# Designing an antibody Fv against an archaeal S30EA ribosomal protein

The starting design is an antibody Fv that the modelling cannot place with confidence on its target, an archaeal sigma 54 modulation protein / S30EA ribosomal protein (possibly one domain of it). All structures here are computed, so every effect on binding is a prediction rather than a measurement.

Target: MEKTEQIQLKGIELLDEKEKKIADKLFDEYYTKIKRKIKNLTSLRIHIKEYNKEGKRKKYSINAETVSSGKIFKANSSDWNFAATIHDVFNKILTQAEHAYHTSDQH

Starting design: VH: EVQLVESGGGLVQPGGSLRLSCAASGFTISKYRIHWVRQAPGKGLEWVARINPEDGITRYADSVKGRFTISADTSKNTAYLQMNSLRAEDTAVYYCARADRGLLTRTDTLDYWGQGTLVTVSS VL: DIQMTQSPSSLSASVGDRVTITCRASQDLIRNGINGLAWYQQKPGKAPKLLIYWGSSLESGVPSRFSGSGSGTDFTLTISSLQPEDFATYYCQQTLRLPLTFGQGTKVEIK

Folding the sequences together gives this model.
Amino acid sequence: MEKTEQIQLKGIELLDEKEKKIADKLFDEYYTKIKRKIKNLTSLRIHIKEYNKEGKRKKYSINAETVSSGKIFKANSSDWNFAATIHDVFNKILTQAEHAYHTSDQH
Amino acid sequence: EVQLVESGGGLVQPGGSLRLSCAASGFTISKYRIHWVRQAPGKGLEWVARINPEDGITRYADSVKGRFTISADTSKNTAYLQMNSLRAEDTAVYYCARADRGLLTRTDTLDYWGQGTLVTVSS
Amino acid sequence: DIQMTQSPSSLSASVGDRVTITCRASQDLIRNGINGLAWYQQKPGKAPKLLIYWGSSLESGVPSRFSGSGSGTDFTLTISSLQPEDFATYYCQQTLRLPLTFGQGTKVEIK
Repeated sequence: MEKTEQIQLKGIELLDEKEKKIADKLFDEYYTKIKRKIKNLTSLRIHIKEYNKEGKRKKYSINAETVSSGKIFKANSSDWNFAATIHDVFNKILTQAEHAYHTSDQH
Repeated sequence: EVQLVESGGGLVQPGGSLRLSCAASGFTISKYRIHWVRQAPGKGLEWVARINPEDGITRYADSVKGRFTISADTSKNTAYLQMNSLRAEDTAVYYCARADRGLLTRTDTLDYWGQGTLVTVSS
Repeated sequence: DIQMTQSPSSLSASVGDRVTITCRASQDLIRNGINGLAWYQQKPGKAPKLLIYWGSSLESGVPSRFSGSGSGTDFTLTISSLQPEDFATYYCQQTLRLPLTFGQGTKVEIK
């Protein structure tokens, strides 16, 4: 199954061209990290929202969810910087996975 | 500098076989999708095959399924097209091209192309 | 399969003219707010060169006189002021589903 079939995106249409390129690059990079750390990943869901707060300034909110065999990790993050929001939400997922597996204790 | 260089084209009889190579430089093929697209003399562009070298998944046009095999050797940064049971209608310039493997829309936009290699299938 | 139809098949224009080429898809090319549509330029004896991706996004290094517009099923490539080096055949391509399909091409000739 191709990785694009595992990834479910919502809210991408809210992004401008520059933001879409940032998302495209960073989601690919984090998908690779997530797949290494989360065994038997079946889906990665990403939901982007944006809010026009104080007129010209946009605030971003991203919800992410990973589904695997018997485990679900969820995180959210909000920030005025789009790339920072992406980094933060996925690092929260990766931290949860590291804690849940605690793989160094097994081998 | 991103480059794709095709090789292996030539003249072959109907029913014959040929192996095309697509040597990539300036990027790592495992981070992209690699396509073959062909163009018959004086005609338009026809998609042939795609590989994602990271996971080895391949896709083919109906016109070549069962006869052509796309593959990749990431250690050599090279993709291949094995063409068997060649027919006169397979005569074309064969281009390899890369696609950004962006995850937003499953889109395969071909941002760099090689210069092509001519395959002629003639009695 | 998604059919891609270009119009016109060929045209002649003078240097400095505004040129438009249309492309119609047999199915809606929008997914998640992104148009799966690209435009290529091909000069005789050369490989195609990417001009426009996602329907309207200009590829790096492509002159700003090229622009893409439209959404869904109807798309337009515009050359705002035709230059001698723009003599070429132009192709649209849908990038949404396999098999990837191209328009039949539009040959632009300069008078």

Numbering runs sequentially along each chain. Each mutant is built on, and compared with, the best design so far, called the reference.

1. VH T105S, R106L and D108E alter CDR-H3, which has no reliable contacts yet. Is the predicted effect on affinity positive, negative or null? Positive, and this mutant becomes the reference. A pose emerges in which Leu106 grazes target Thr4 and Leu9, while Ser105 and Glu108 make no steady contact. Leucine may suit this partly nonpolar spot, but the three substitutions share the credit.

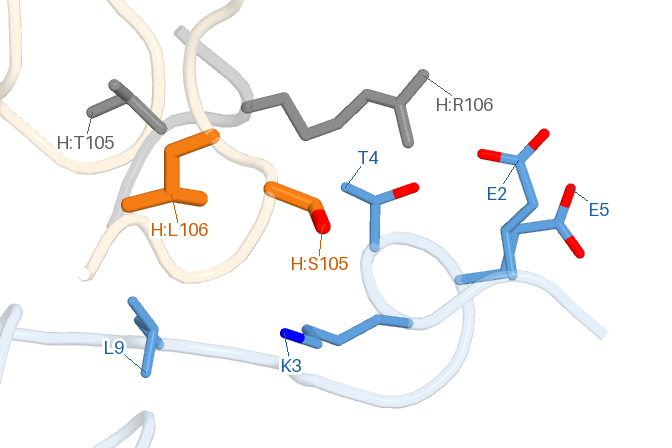
VH R106L and T105S near target Lys3, Thr4 and Leu9, with old side chains gray, new ones orange and target residues blue. Throughout, dashed lines are the polar contacts of just the one model drawn; only those that persist from model to model count as bonds in the text.

2. VH L103Y replaces a leucine whose backbone hydrogen-bonds to target Asp24, and VL R31F an arginine that brushes target Thr4. What do they do to predicted affinity? They reduce it. The pose becomes uncertain, perhaps because one of the aromatic rings fits poorly.

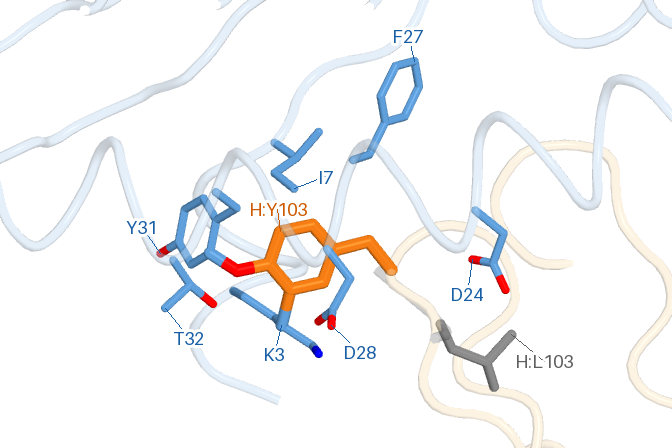
VH L103Y beside target Asp24, Phe27 and Tyr31.

3. VH Leu106 grazes target Thr4 and Leu9, VL Ile34 packs against target Ile12, and VL framework Tyr53 hydrogen-bonds to target Lys21. Does combining VH L106S with VL I34M and Y53E enhance predicted affinity? No, it is greatly diminished. No reliable pose remains, plausibly because three contacts are disturbed at once.

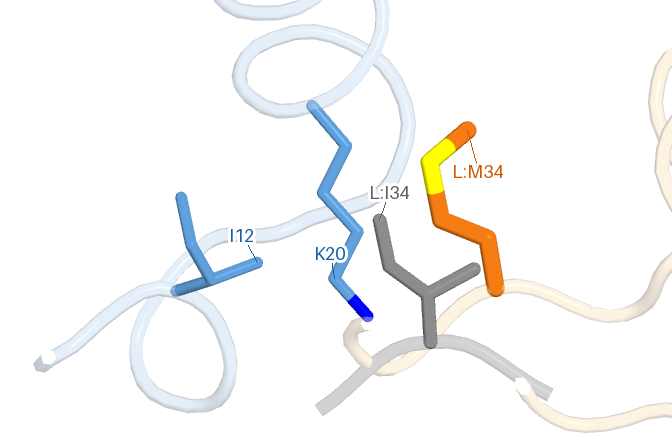
VL I34M beside target Ile12 and Lys20.

4. VH T107N and T109I replace CDR-H3 threonines that make no steady target contact. How should complex formation respond? It is predicted to be favoured, and both substitutions join the reference. Neither new residue contacts the target steadily, so the contacts leave the gain unexplained.

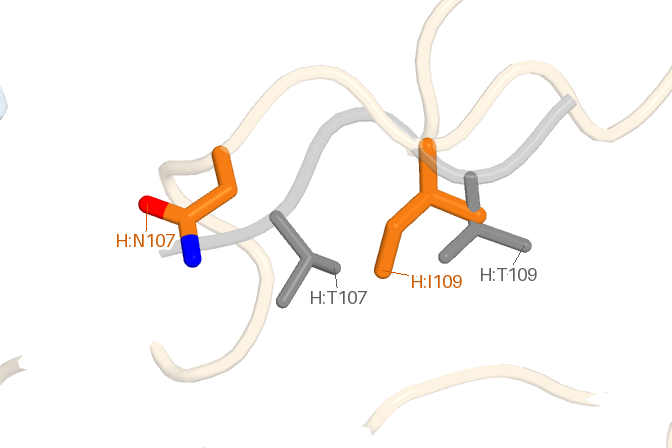
VH T107N and T109I, with no target residue close enough to draw.

5. The VH Ser105 backbone now hydrogen-bonds to target Asp24, and VL Ile34 rests against target Ile12 and Lys20. Is VH S105T with VL I34M predicted to be an improvement? No, a large step backward. The model loses its pose. I34M also appears in mutant 3, which suggests, without proving, that branched isoleucine fits better here.

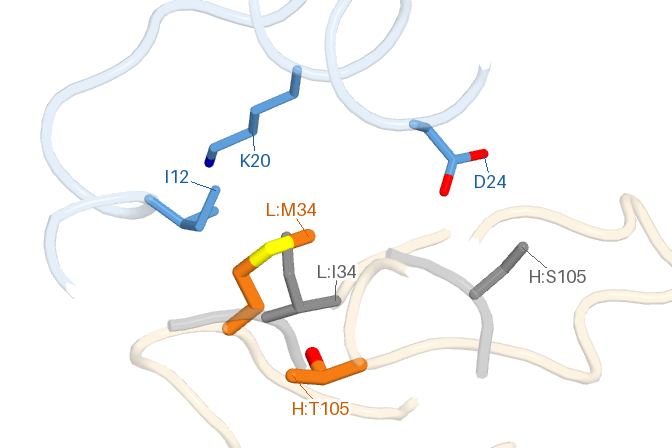
VL I34M and VH S105T near target Ile12, Lys20 and Asp24.

6. Assume VH D100T replaces the CDR-H3 aspartate lying close to target Asp24. Is binding predicted to drop? No, it is predicted to rise, and the reference takes on D100T. Thr100 makes no steady contact, but VH Leu104 gains packing against target Ala23. Removing repulsion between two negative charges probably lets the loop settle.

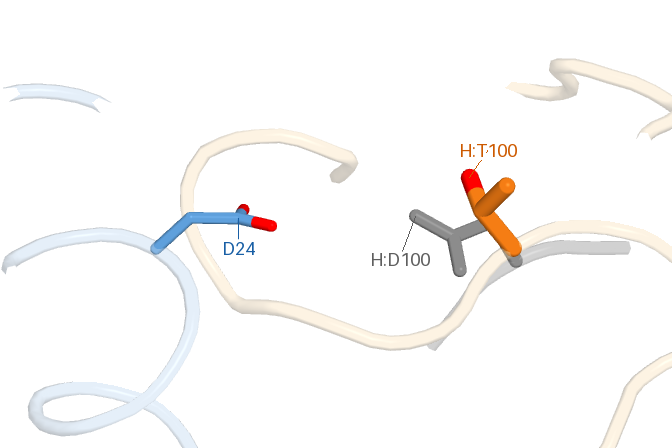
VH D100T near target Asp24.

7. VH R101K changes a CDR-H3 arginine that packs against target Asp28 and forms a salt bridge with it. Is the predicted effect positive, negative or null? Negative. Lysine only skims Asp28, and the salt bridge from VH Arg50 to target Glu2 also goes. Charge alone seems insufficient, so arginine's reach and broad guanidinium group probably matter.

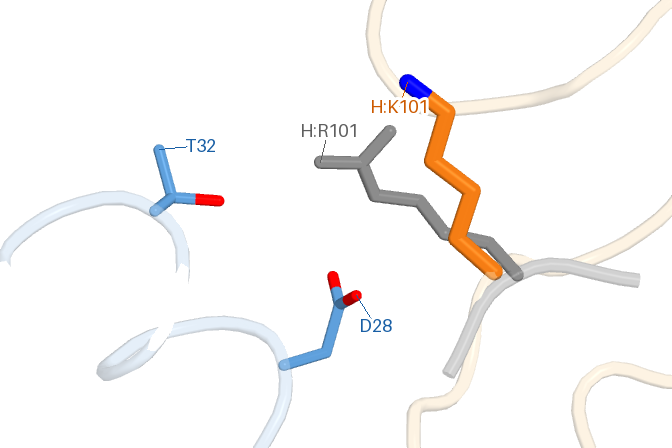
VH R101K beside target Asp28 and Thr32.

8. In CDR-H2, VH Ile57 brushes target Glu2 and VH Arg59 forms a salt bridge with it, while VL Tyr53 grazes target Lys21. What do VH I57E and R59K with VL Y53N do to predicted affinity? They reduce it sharply. None of the three holds a contact, and VH Arg33 comes near the like-charged target Lys3. VH Arg50 loses target Glu2, VH Leu106 loses target Ile7, and VL Ile34 loses target Ile12. A less positive surface facing Glu2 may contribute.

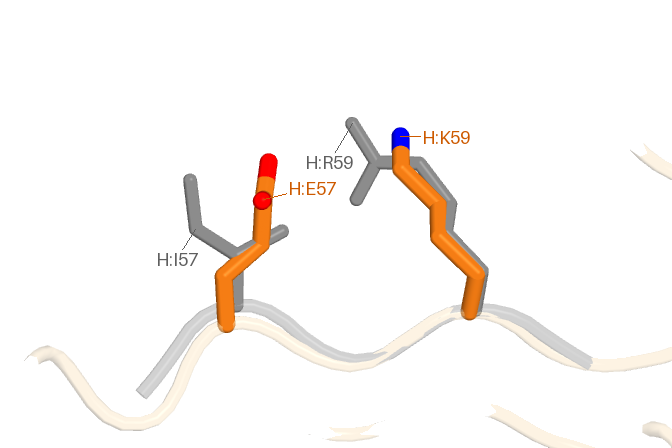
VH I57E and R59K, with the old binder laid onto the new pose and no target residue close enough to draw.

9. In CDR-L1, VL Arg31 brushes target Thr4, VL Asn32 packs against target Leu9, and VL Gly33 skims target Glu13 and Lys20. Do VL R31L, N32Q and G33N enhance predicted affinity? No, it is diminished. Gln32 keeps Leu9 and hydrogen-bonds to the target Ile7 backbone, and Asn33 packs against Glu13 and hydrogen-bonds to it. However, Leu31 makes no steady contact and VH Leu104 leaves target Ala23. The added hydrogen bonds may come at the expense of overall fit.

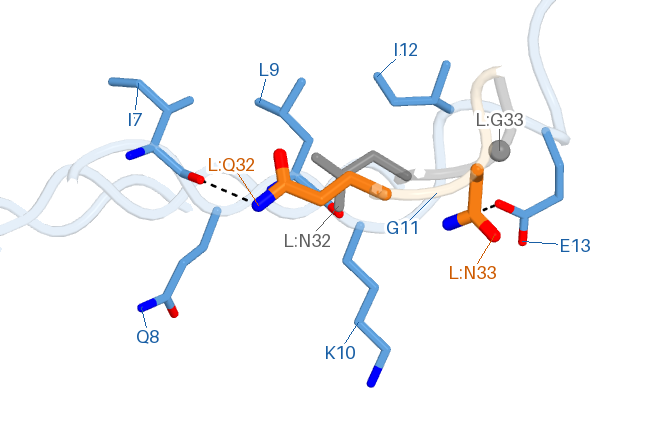
VL N32Q and G33N beside target Ile7, Leu9 and Glu13.

10. VH I57T replaces the isoleucine that brushes target Glu2. How should complex formation respond? It is predicted to be essentially unaffected, so the reference stays. Threonine drops the contact, which apparently contributes little.

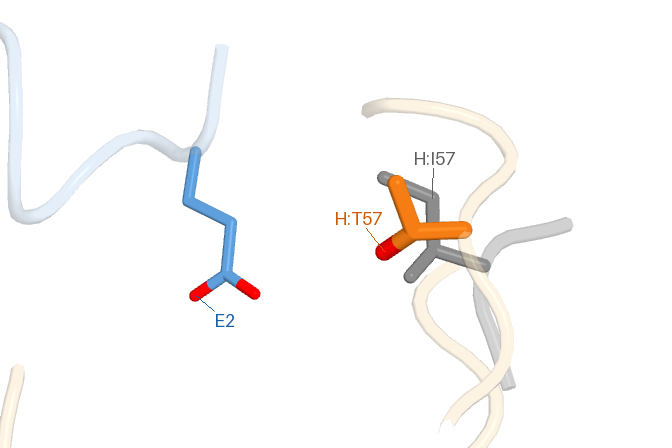
VH I57T near target Glu2.

11. VH Arg101 pairs with target Asp28. In CDR-L2, VL Trp54 lies against target Lys20 and Asp24, and VL Ser57 grazes target Glu17. Is VH R101K with VL W54E and S57A predicted to be an improvement? No, a large step backward. All three lose contact and the pose shifts. VH Leu103 gives up target Ile7 and its hydrogen bonds to Asp24, packing instead against Ile12 and Asp24. R101K is already unfavourable alone, and trading a broad ring for an acid near Asp24 may add to the cost.

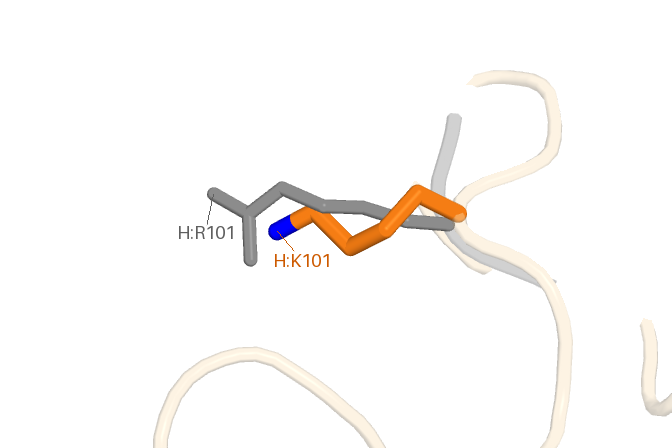
VH R101K, with the old binder laid onto the new pose and no target residue close enough to draw.

12. VH Leu103 nestles among target Lys3, Ile7, Phe27, Asp28 and Tyr31, and its backbone hydrogen-bonds to Asp24. VL Arg31 and Gly33 touch the target only lightly, at Thr4 and at Glu13 and Lys20. Assume VH L103M with VL R31Y and G33R: is binding predicted to drop? Yes, steeply. No dependable pose is found. The pocket may prefer leucine's shape, though the bulkier VL 33 or the loss of VL Arg31 could also be responsible.

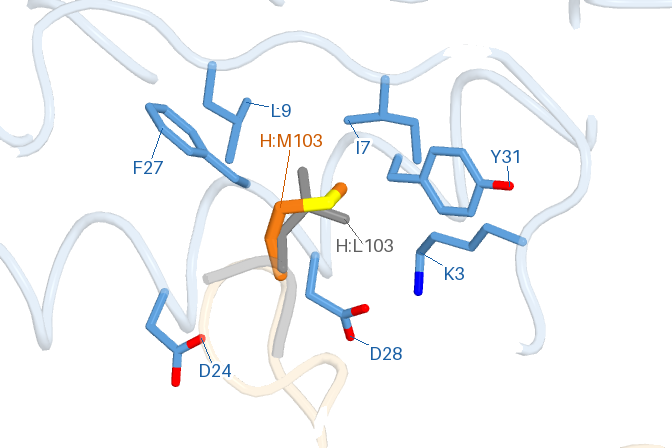
VH L103M among target Ile7, Phe27 and Tyr31.

13. VH S105T, now alone, replaces a serine that hydrogen-bonds to target Asp24 through both backbone and side chain. Is the predicted effect positive, negative or null? Null, and the reference stays. Threonine keeps only the backbone bond, so the side-chain bond seems dispensable. This points further to VL I34M as the problem in mutant 5, although the reference has since changed.

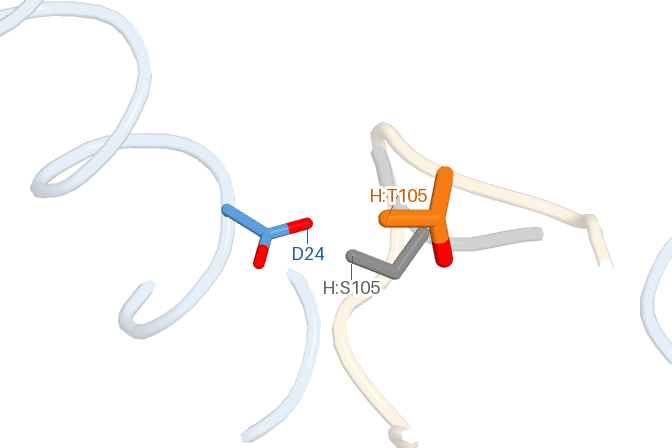
VH S105T beside target Asp24.

14. VH I34M (CDR-H1), VH D55E (CDR-H2) and VL R97E (CDR-L3) replace residues without steady target contacts. What do they do to predicted affinity? They raise it, and all three enter the reference. Glu55 packs against target Glu2 and hydrogen-bonds to the Lys3 backbone, while the other two stay out of contact. VH Arg101 also comes near the like-charged Lys3. Glutamate's extra reach is a plausible cause of the gain, but is not tested alone.

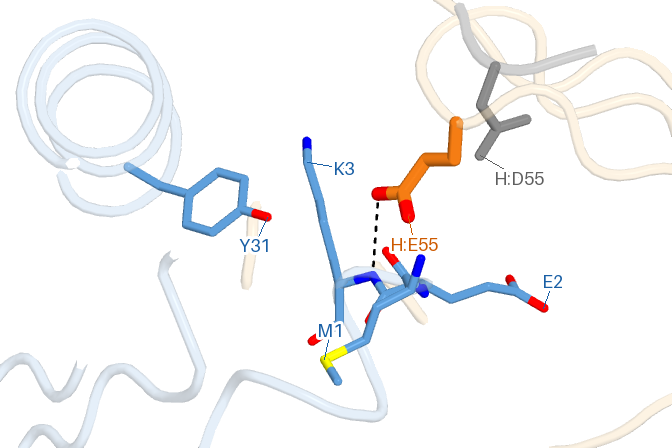
VH D55E beside target Glu2 and Lys3.

15. VH Glu55 holds target Glu2 and Lys3, VH Ser105 hydrogen-bonds to target Asp24, and VL Tyr53 brushes target Lys21. Do VH E55S and S105N with VL Y53A enhance predicted affinity? No, it is greatly diminished. The Fv can no longer be placed reliably. Serine is probably too short to replace Glu55, but any of the three could contribute.

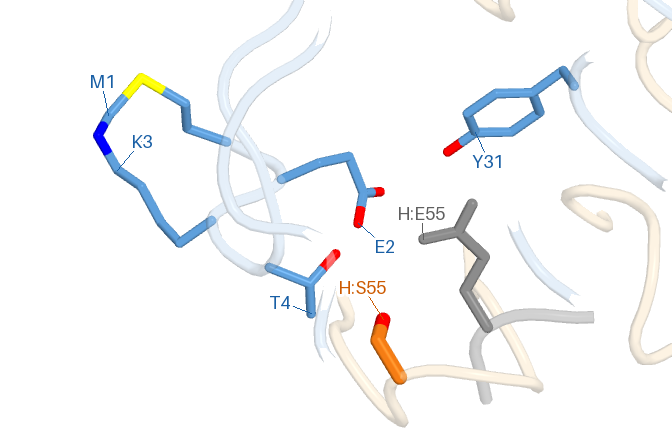
VH E55S near target Glu2 and Lys3.

16. VH N52L replaces a CDR-H2 asparagine with no steady contact, and VH R101Q the arginine that pairs with target Asp28 close to Lys3. How should complex formation respond? It is predicted to be disfavoured. Leu52 packs against target Glu2, but Gln101 only skims Lys3, Asp24 and Asp28, and VH Glu55 loses its hydrogen bond. The salt bridge is probably worth more than relief from repulsion by Lys3.

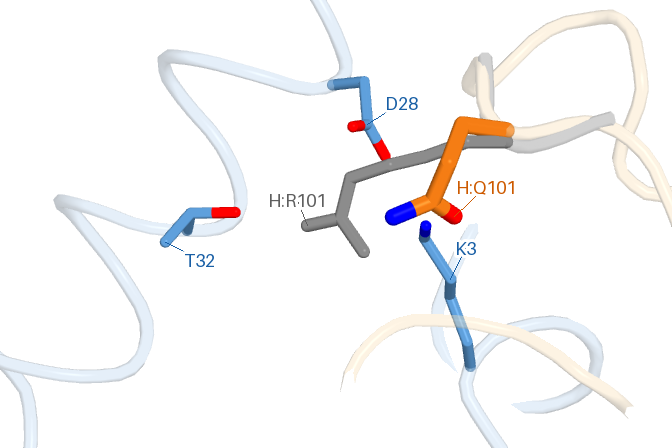
VH R101Q near target Lys3 and Asp28.

The best design is mutant 14, predicted to be far better than the start, with a moderately confident interface. It carries VH I34M, D55E, D100T, T105S, R106L, T107N, D108E and T109I, plus VL R97E.

Final design: VH: EVQLVESGGGLVQPGGSLRLSCAASGFTISKYRMHWVRQAPGKGLEWVARINPEEGITRYADSVKGRFTISADTSKNTAYLQMNSLRAEDTAVYYCARATRGLLSLNEILDYWGQGTLVTVSS VL: DIQMTQSPSSLSASVGDRVTITCRASQDLIRNGINGLAWYQQKPGKAPKLLIYWGSSLESGVPSRFSGSGSGTDFTLTISSLQPEDFATYYCQQTLELPLTFGQGTKVEIK

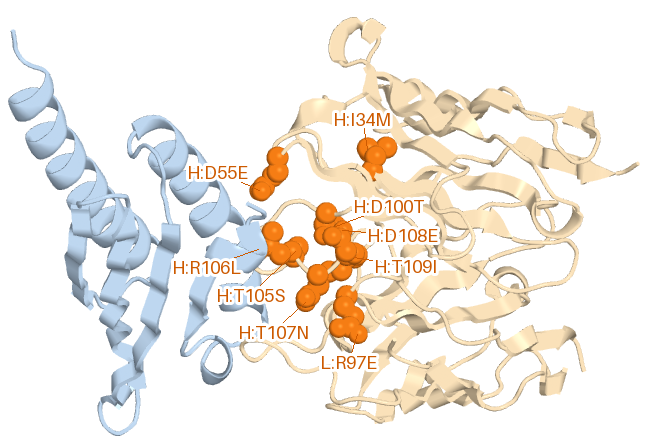
The final complex, with the target pale blue, the binder pale orange and side chains that differ from the start as orange spheres.

What does this target want from a binder? The predictions favour a CDR-H3 that lays leucines at VH 103, 104 and 106 across the largely nonpolar patch of target Ile7, Ile12, Ala23, Phe27 and Tyr31. The backbone of VH 103 to 105 hydrogen-bonds to target Asp24, with serine or threonine acceptable at 105. Around this core, they favour arginine at VH 101 for target Asp28, arginines at VH 50 and 59 for target Glu2, and glutamate at VH 55 for the target Lys3 backbone. VL adds Asn32 on target Leu9, Ile34 on Ile12 and Lys20, Trp54 on Lys20, Lys21 and Asp24, and Ser57 bonded to Glu17.

The predictions argue against an acid at VH 100, beside target Asp24, and against lysine in place of VH Arg101. Replacing VH Leu103 or VL Arg31, Gly33, Ile34, Tyr53 or Trp54 also looks risky, although those positions change only in combination with others.